# Mutating a minibinder against a nitrite reductase small subunit

The surface covered by this binder consisted mostly of loops, bordered by strands, and combined acidic and hydrophobic side chains with exposed backbone. It belonged to the small subunit of assimilatory nitrite reductase [NAD(P)H] from Planctomycetota. All structures and binding effects described here were computed, and none was measured experimentally.

Target sequence: MSDSQANTNEPPETPANADEGDWLLAARITDDRPASDGKVKTISRQQIDAGEDFAIEVLLADRVIAVFRHAGSWYAIDGMCSHQGGPLADGVVRDGCVTCPWHGWQYDLATGIQLINRQPLQESFLIRQLADRIEIRLT

Starting binder, 71 residues: PPDLPAAQIILSVSKEFLAQGKTAEDFEAKIAELMQDPEFQKEYEEMKKYMSPEDIQKMLDYIAKLLEAAQ

In silico complex, binder last:
Amino acid sequence: MSDSQANTNEPPETPANADEGDWLLAARITDDRPASDGKVKTISRQQIDAGEDFAIEVLLADRVIAVFRHAGSWYAIDGMCSHQGGPLADGVVRDGCVTCPWHGWQYDLATGIQLINRQPLQESFLIRQLADRIEIRLT
Amino acid sequence: PPDLPAAQIILSVSKEFLAQGKTAEDFEAKIAELMQDPEFQKEYEEMKKYMSPEDIQKMLDYIAKLLEAAQ
Repeated sequence: MSDSQANTNEPPETPANADEGDWLLAARITDDRPASDGKVKTISRQQIDAGEDFAIEVLLADRVIAVFRHAGSWYAIDGMCSHQGGPLADGVVRDGCVTCPWHGWQYDLATGIQLINRQPLQESFLIRQLADRIEIRLT
Repeated sequence: PPDLPAAQIILSVSKEFLAQGKTAEDFEAKIAELMQDPEFQKEYEEMKKYMSPEDIQKMLDYIAKLLEAAQ
């Protein structure tokens, strides 16, 4: 059996097909008074403009997602704490990490990695703002 | 504290039921069914040594709230 060097002499084909079509509407930003009259959560533009940190819990494609605005960036992670299901969207955020309000387990907002055991326990998701839409990719 | 297998089973069931569109009533019935299983009962009694009744009820109430909101 011989190893072929042909694979190393040809650049790997990188798919250009990052799946851009799986973005789902998670919340809307509104100038009006926030309303709860629909299934889609609303976020106050005033809170964003004021530079406030905050979080919301969204149900998206039968998943519970915690959405954070923190230090000018958006983050999305699995909203049910892997410890015992606590609501991470109700947690305290500091220095890029959320502390679950039930038993104090802490997770990196960008990666979902638990700070002490370094395990990727909370799935993290791509999130973006397009105009007044907050969109999350669940793949 | 230990991983508490009963709590992990309850959490796993909650996520499965969310994904399947099950109701809070379905979840309560599933918990009642689990309480008839001697192996689950054993783990549930161990869980109670580390979780107060209020903590357990908080977990179950939150799961029910999520299932209702998903309807």

The binder met this surface mainly through helices 1 and 4. Each variant carried one mutation and was compared with the baseline, the best design up to that point.

## 1. A19L

Relative to the baseline, A19L made the predicted interaction neither stronger nor weaker. Alanine at this helix 1 position only grazed target D62, and leucine did the same. The larger side chain found no new partner and was not kept.

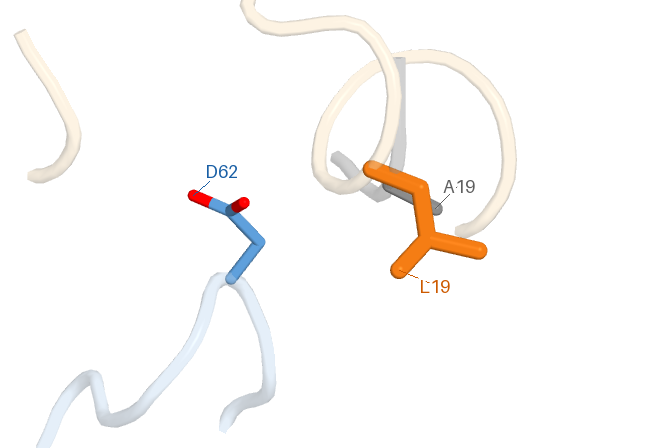
A19L beside target D62, with the old side chain in gray, the new one in orange and the target residue in blue. Dashes in these pictures mark polar contacts in a single prediction; the text counts only contacts that most of the models share.

## 2. A19T

The A19T variant was predicted to bind the target worse. Threonine, like alanine and leucine, merely brushed target D62, so the contacts did not explain the loss. One possible cause was its β-branched side chain, which suits a helix less well than either of the others.

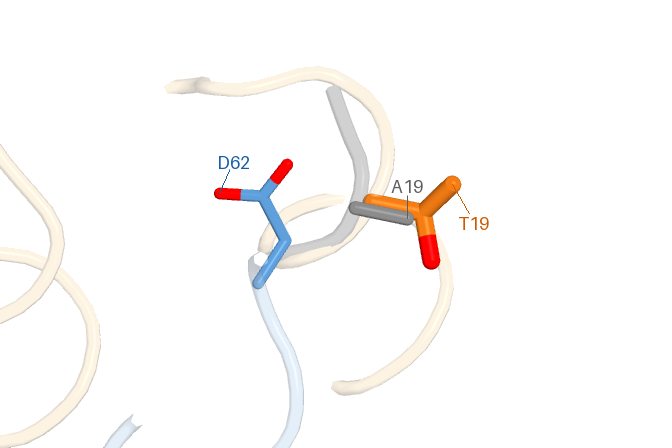
A19T beside target D62.

## 3. Y62R

With Y62R in place, the modelled target was engaged better than by the baseline. Tyrosine, on helix 4, had hydrogen-bonded to target E57 and rested against E57, P87 and W102. Arginine formed a salt bridge with target E57, hydrogen-bonded to the backbone of G79 and G85, and lay along G86, P87 and W102.

Its guanidinium group probably suited the site because it can pair with a carboxylate while also donating hydrogen bonds to backbone carbonyls. Y62R entered the baseline.

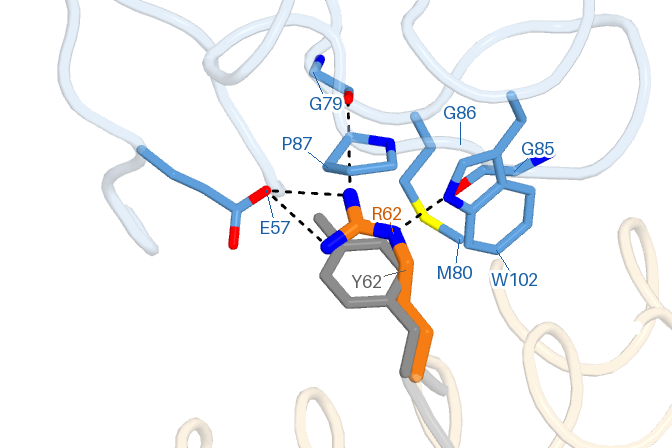
Y62R among target E57, G79, G85, G86, P87 and W102.

## 4. D3L

Following D3L, the complex showed improved predicted binding. Aspartate, in the binder's N-terminal loop, had made no lasting contact, whereas leucine settled against target H83 and W105. Covering these rings with a nonpolar side chain apparently outweighed the loss of contact between binder L11 and target S82. D3L was carried forward with Y62R.

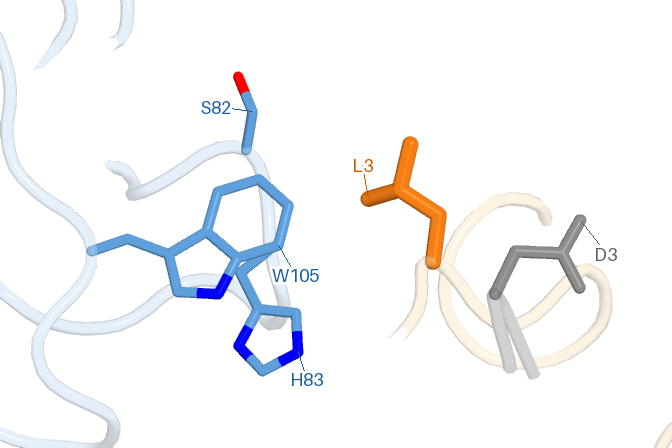
D3L with target S82, H83 and W105.

## 5. S14D

Relative to the baseline, S14D made the design a poorer predicted binder. Both serine and aspartate, on helix 1, barely reached target M80, but neighbouring binder K15 lost its packing against that methionine. A negative charge may have been unwelcome beside the nonpolar side chain, or may have drawn the lysine aside.

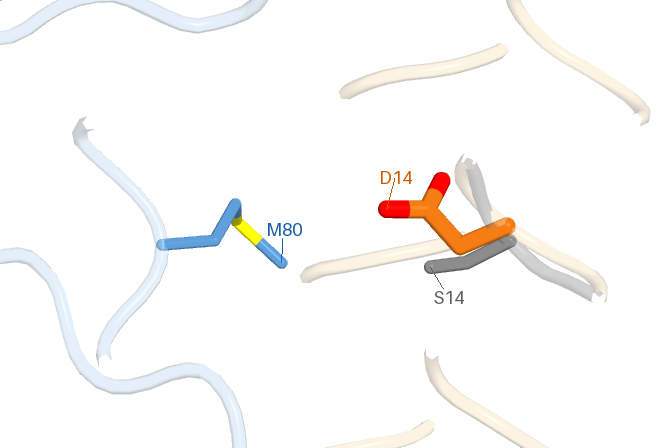
S14D beside target M80.

## 6. L3E

Compared with the baseline, L3E made the computed interaction weaker. Leucine's packing against target H83 and W105 disappeared, and glutamate found no stable partner. Both acidic residues tried at this loop position thus failed to engage the rings, which suggested a preference for a hydrophobic side chain.

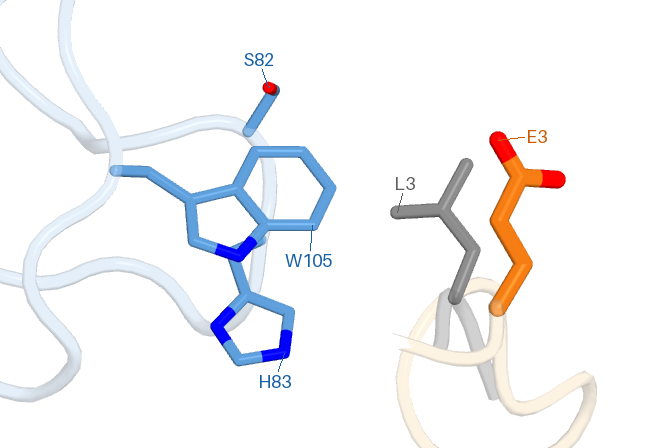
L3E with target S82, H83 and W105.

## 7. L66D

The L66D variant was predicted to bind far worse. Leucine, on helix 4, had rested on target V64 and M80. With aspartate, the binder could not be placed reliably, so no new contacts could be assigned. The likely penalty was that of stripping water from a carboxylate to set it against a hydrophobic patch.

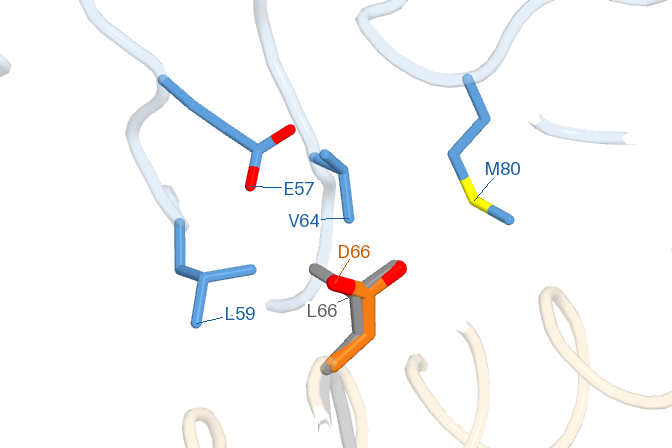
L66D laid onto the baseline pose, with target E57, L59, V64 and M80.

## 8. L18I

With L18I in place, predicted engagement of the target was about as good as the baseline's. Leucine, on helix 1, had skimmed target D62, V64 and M80, while isoleucine packed against V64 alone. Trading glancing contacts for a firmer one brought no evident advantage, and leucine stayed.

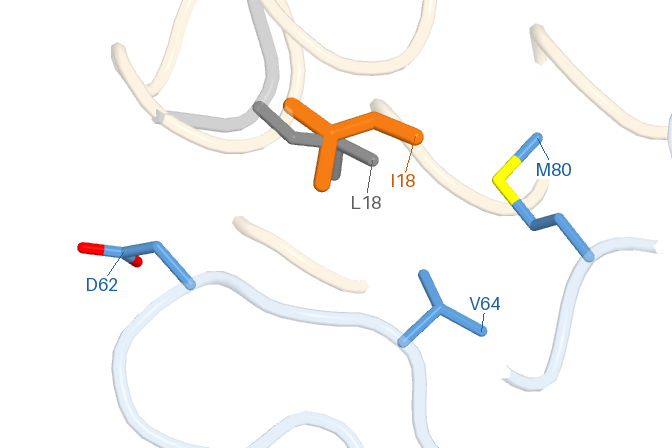
L18I with target D62, V64 and M80.

## 9. Q8H

Following Q8H, the modelled complex showed impaired binding. Glutamine had reached from helix 1 to hydrogen-bond with the backbone of target S82 and H83, but histidine held no consistent contact. Although histidine can form hydrogen bonds, its rigid ring probably could not reproduce the geometry of the flexible amide side chain.

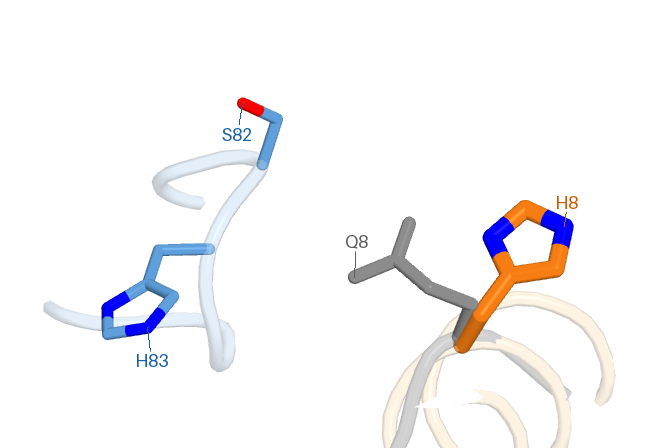
Q8H with target S82 and H83.

## 10. K58R

Relative to the baseline, K58R gave a roughly equivalent predicted binder. Lysine and arginine at this helix 4 position both leaned on target W102. Either long, positively charged side chain can lie against an indole ring, and arginine added no new interaction. Lysine was retained.

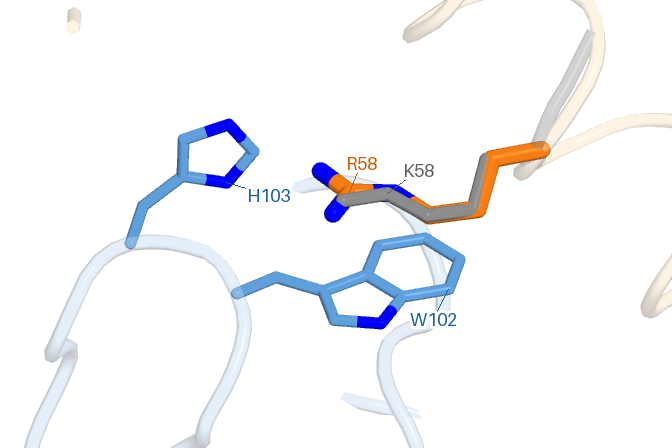
K58R with target W102 and H103.

## 11. L11P

Against the baseline, L11P made the predicted interaction much weaker. Leucine had covered target Q84 and G85, whereas proline reached only Q84. The effects also spread: binder L3 lost contact with target H83, and binder Q8 lost its hydrogen bonds to the backbone of target S82 and H83. Proline lacks the amide hydrogen needed within a helix, so it probably distorted helix 1 and displaced these residues.

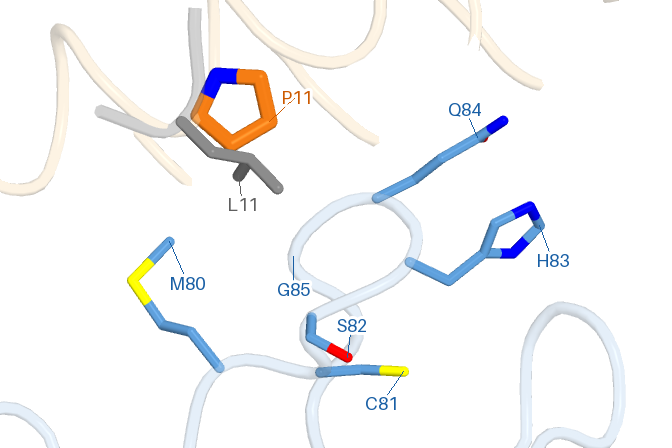
L11P beside the target loop from M80 to G85.

## 12. R62K

The R62K variant was computed to bind far worse, and no dependable binding pose emerged. Lysine preserved the positive charge with which arginine had paired with target E57. Its compact ammonium group, however, probably could not also span the backbone of target G79 and G85. Charge alone appeared insufficient at this site.

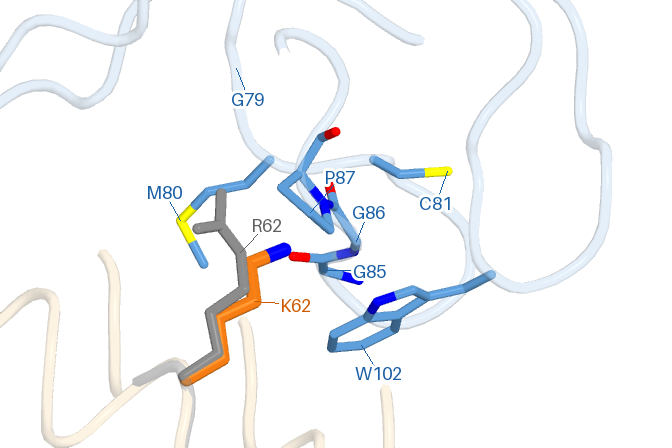
R62K laid onto the baseline pose, with target G79, G85, G86, P87 and W102.

## 13. S14W

With S14W in place, predicted engagement was far worse than the baseline's. Serine had scarcely met target M80, while tryptophan packed against both V64 and M80. Binder L18 also gained contact with target D62 and R63, and binder R62 with target M80, although binder K15 lost its hold on M80.

The added contacts did not explain the large decline. The bulky ring may have forced a less favorable arrangement, and it was suggestive that S14D had cost the same K15 contact.

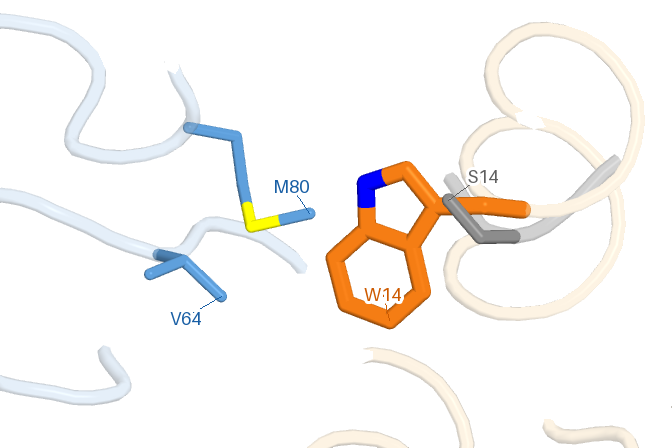
S14W with target V64 and M80.

## 14. M51W

Following M51W, the complex showed poorer predicted binding. Methionine, in a binder loop, had lain against target Q84, and tryptophan kept that contact while adding H83. The contacts offered no clear cause, though the rigid indole may have been harder to accommodate than a smaller, nonaromatic side chain.

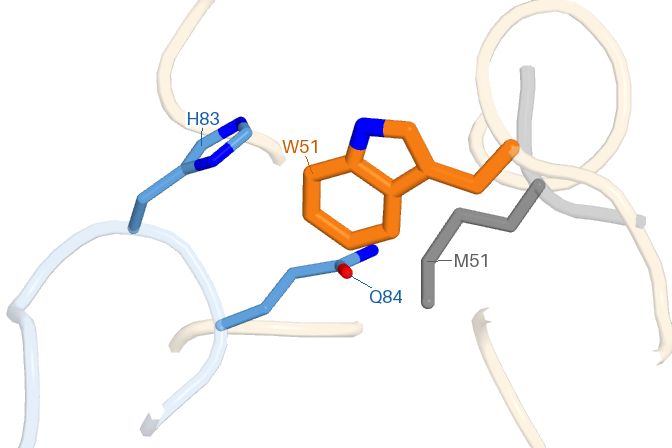
M51W with target H83 and Q84.

## 15. L66F

Relative to the baseline, L66F produced a much poorer predicted binder. Phenylalanine retained leucine's contacts with target V64 and M80 and also pressed against E57. The ring may have crowded that glutamate, the salt-bridge partner of binder R62. Together with L66D, this implied that position 66 depended on shape as well as hydrophobicity.

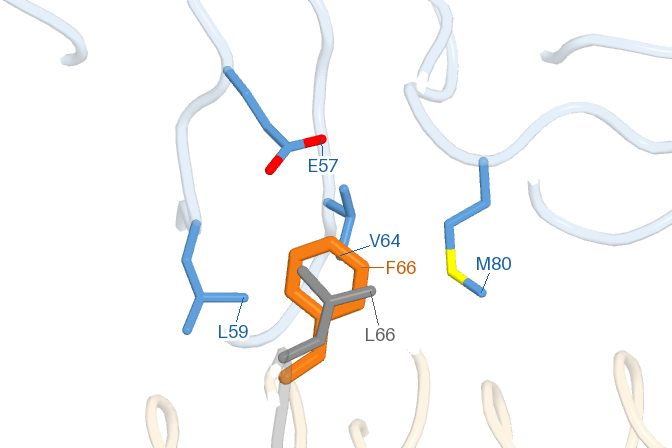
L66F with target E57, L59, V64 and M80.

## 16. R62T

Compared with the baseline, R62T made the computed interaction far weaker and left the binder's placement uncertain. Uncharged threonine could not replace the salt bridge to target E57, and it was probably too short to reach the target's G79 and G85 backbone or to cover P87 and W102.

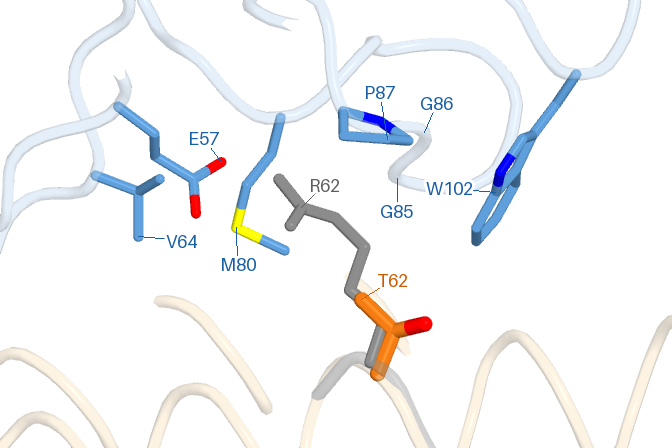
R62T laid onto the baseline pose, with target E57, G85, G86, P87 and W102.

## 17. M51L

The M51L variant was predicted to bind about as well as the baseline. Leucine took over methionine's contact with target Q84. Elsewhere, binder A7 gained contact with target Q84 and binder L11 with target S82, while binder M59 lost its contact with target Q84. These shifts apparently balanced out, and the mutation was not adopted.

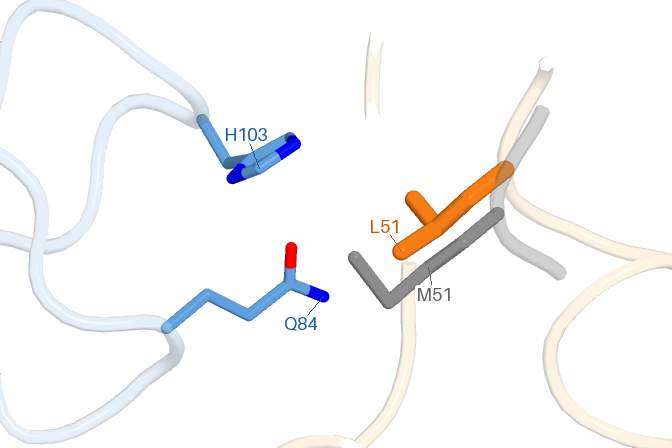
M51L with target Q84 and H103.

## The resulting design

The best design overall was D3L/Y62R, which was predicted to bind better than the starting design and had a confidently modelled interface.

Final sequence: PPLLPAAQIILSVSKEFLAQGKTAEDFEAKIAELMQDPEFQKEYEEMKKYMSPEDIQKMLDRIAKLLEAAQ

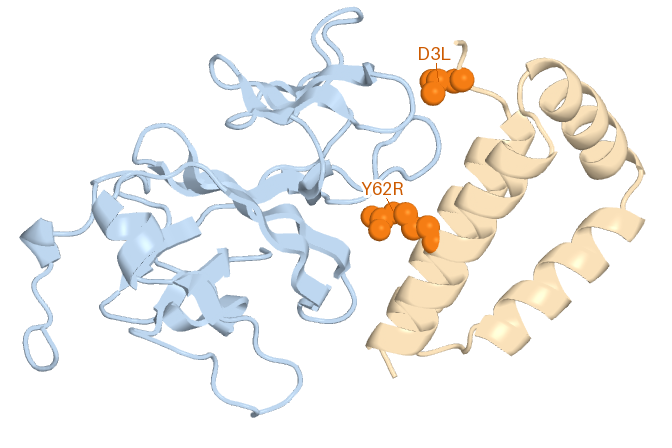
The final complex, with the target in pale blue, the binder in pale orange and the D3L/Y62R side chains as orange spheres.

## What this target wants from a binder

The predictions favored a binder that combined hydrogen bonds to the target's G79–P87 loop with closely fitted nonpolar packing. On helix 4, they favored arginine at position 62, linking target E57 to the backbone of G79 and G85, and leucine at position 66, on target V64 and M80. Toward the binder's N terminus, they favored leucine at position 3 against target H83 and W105, glutamine at position 8 for the backbone of target S82 and H83, and helix-compatible leucine at position 11 over target Q84 and G85.

Binder K15 formed a salt bridge with target D78, and binder P1 and M59 touched target H83 and Q84 respectively, but these positions were not varied. There was some latitude elsewhere in the binder: leucine or isoleucine at 18, alanine or leucine at 19, methionine or leucine at 51, and lysine or arginine at 58.

The predictions disfavored acidic residues at binder positions 3, 14 and 66, bulky aromatics at 14, 51 and 66, histidine at 8 and threonine at 19. Proline at 11 and lysine or threonine at 62 were among the most costly changes, as were tryptophan at 14 and both replacements at 66.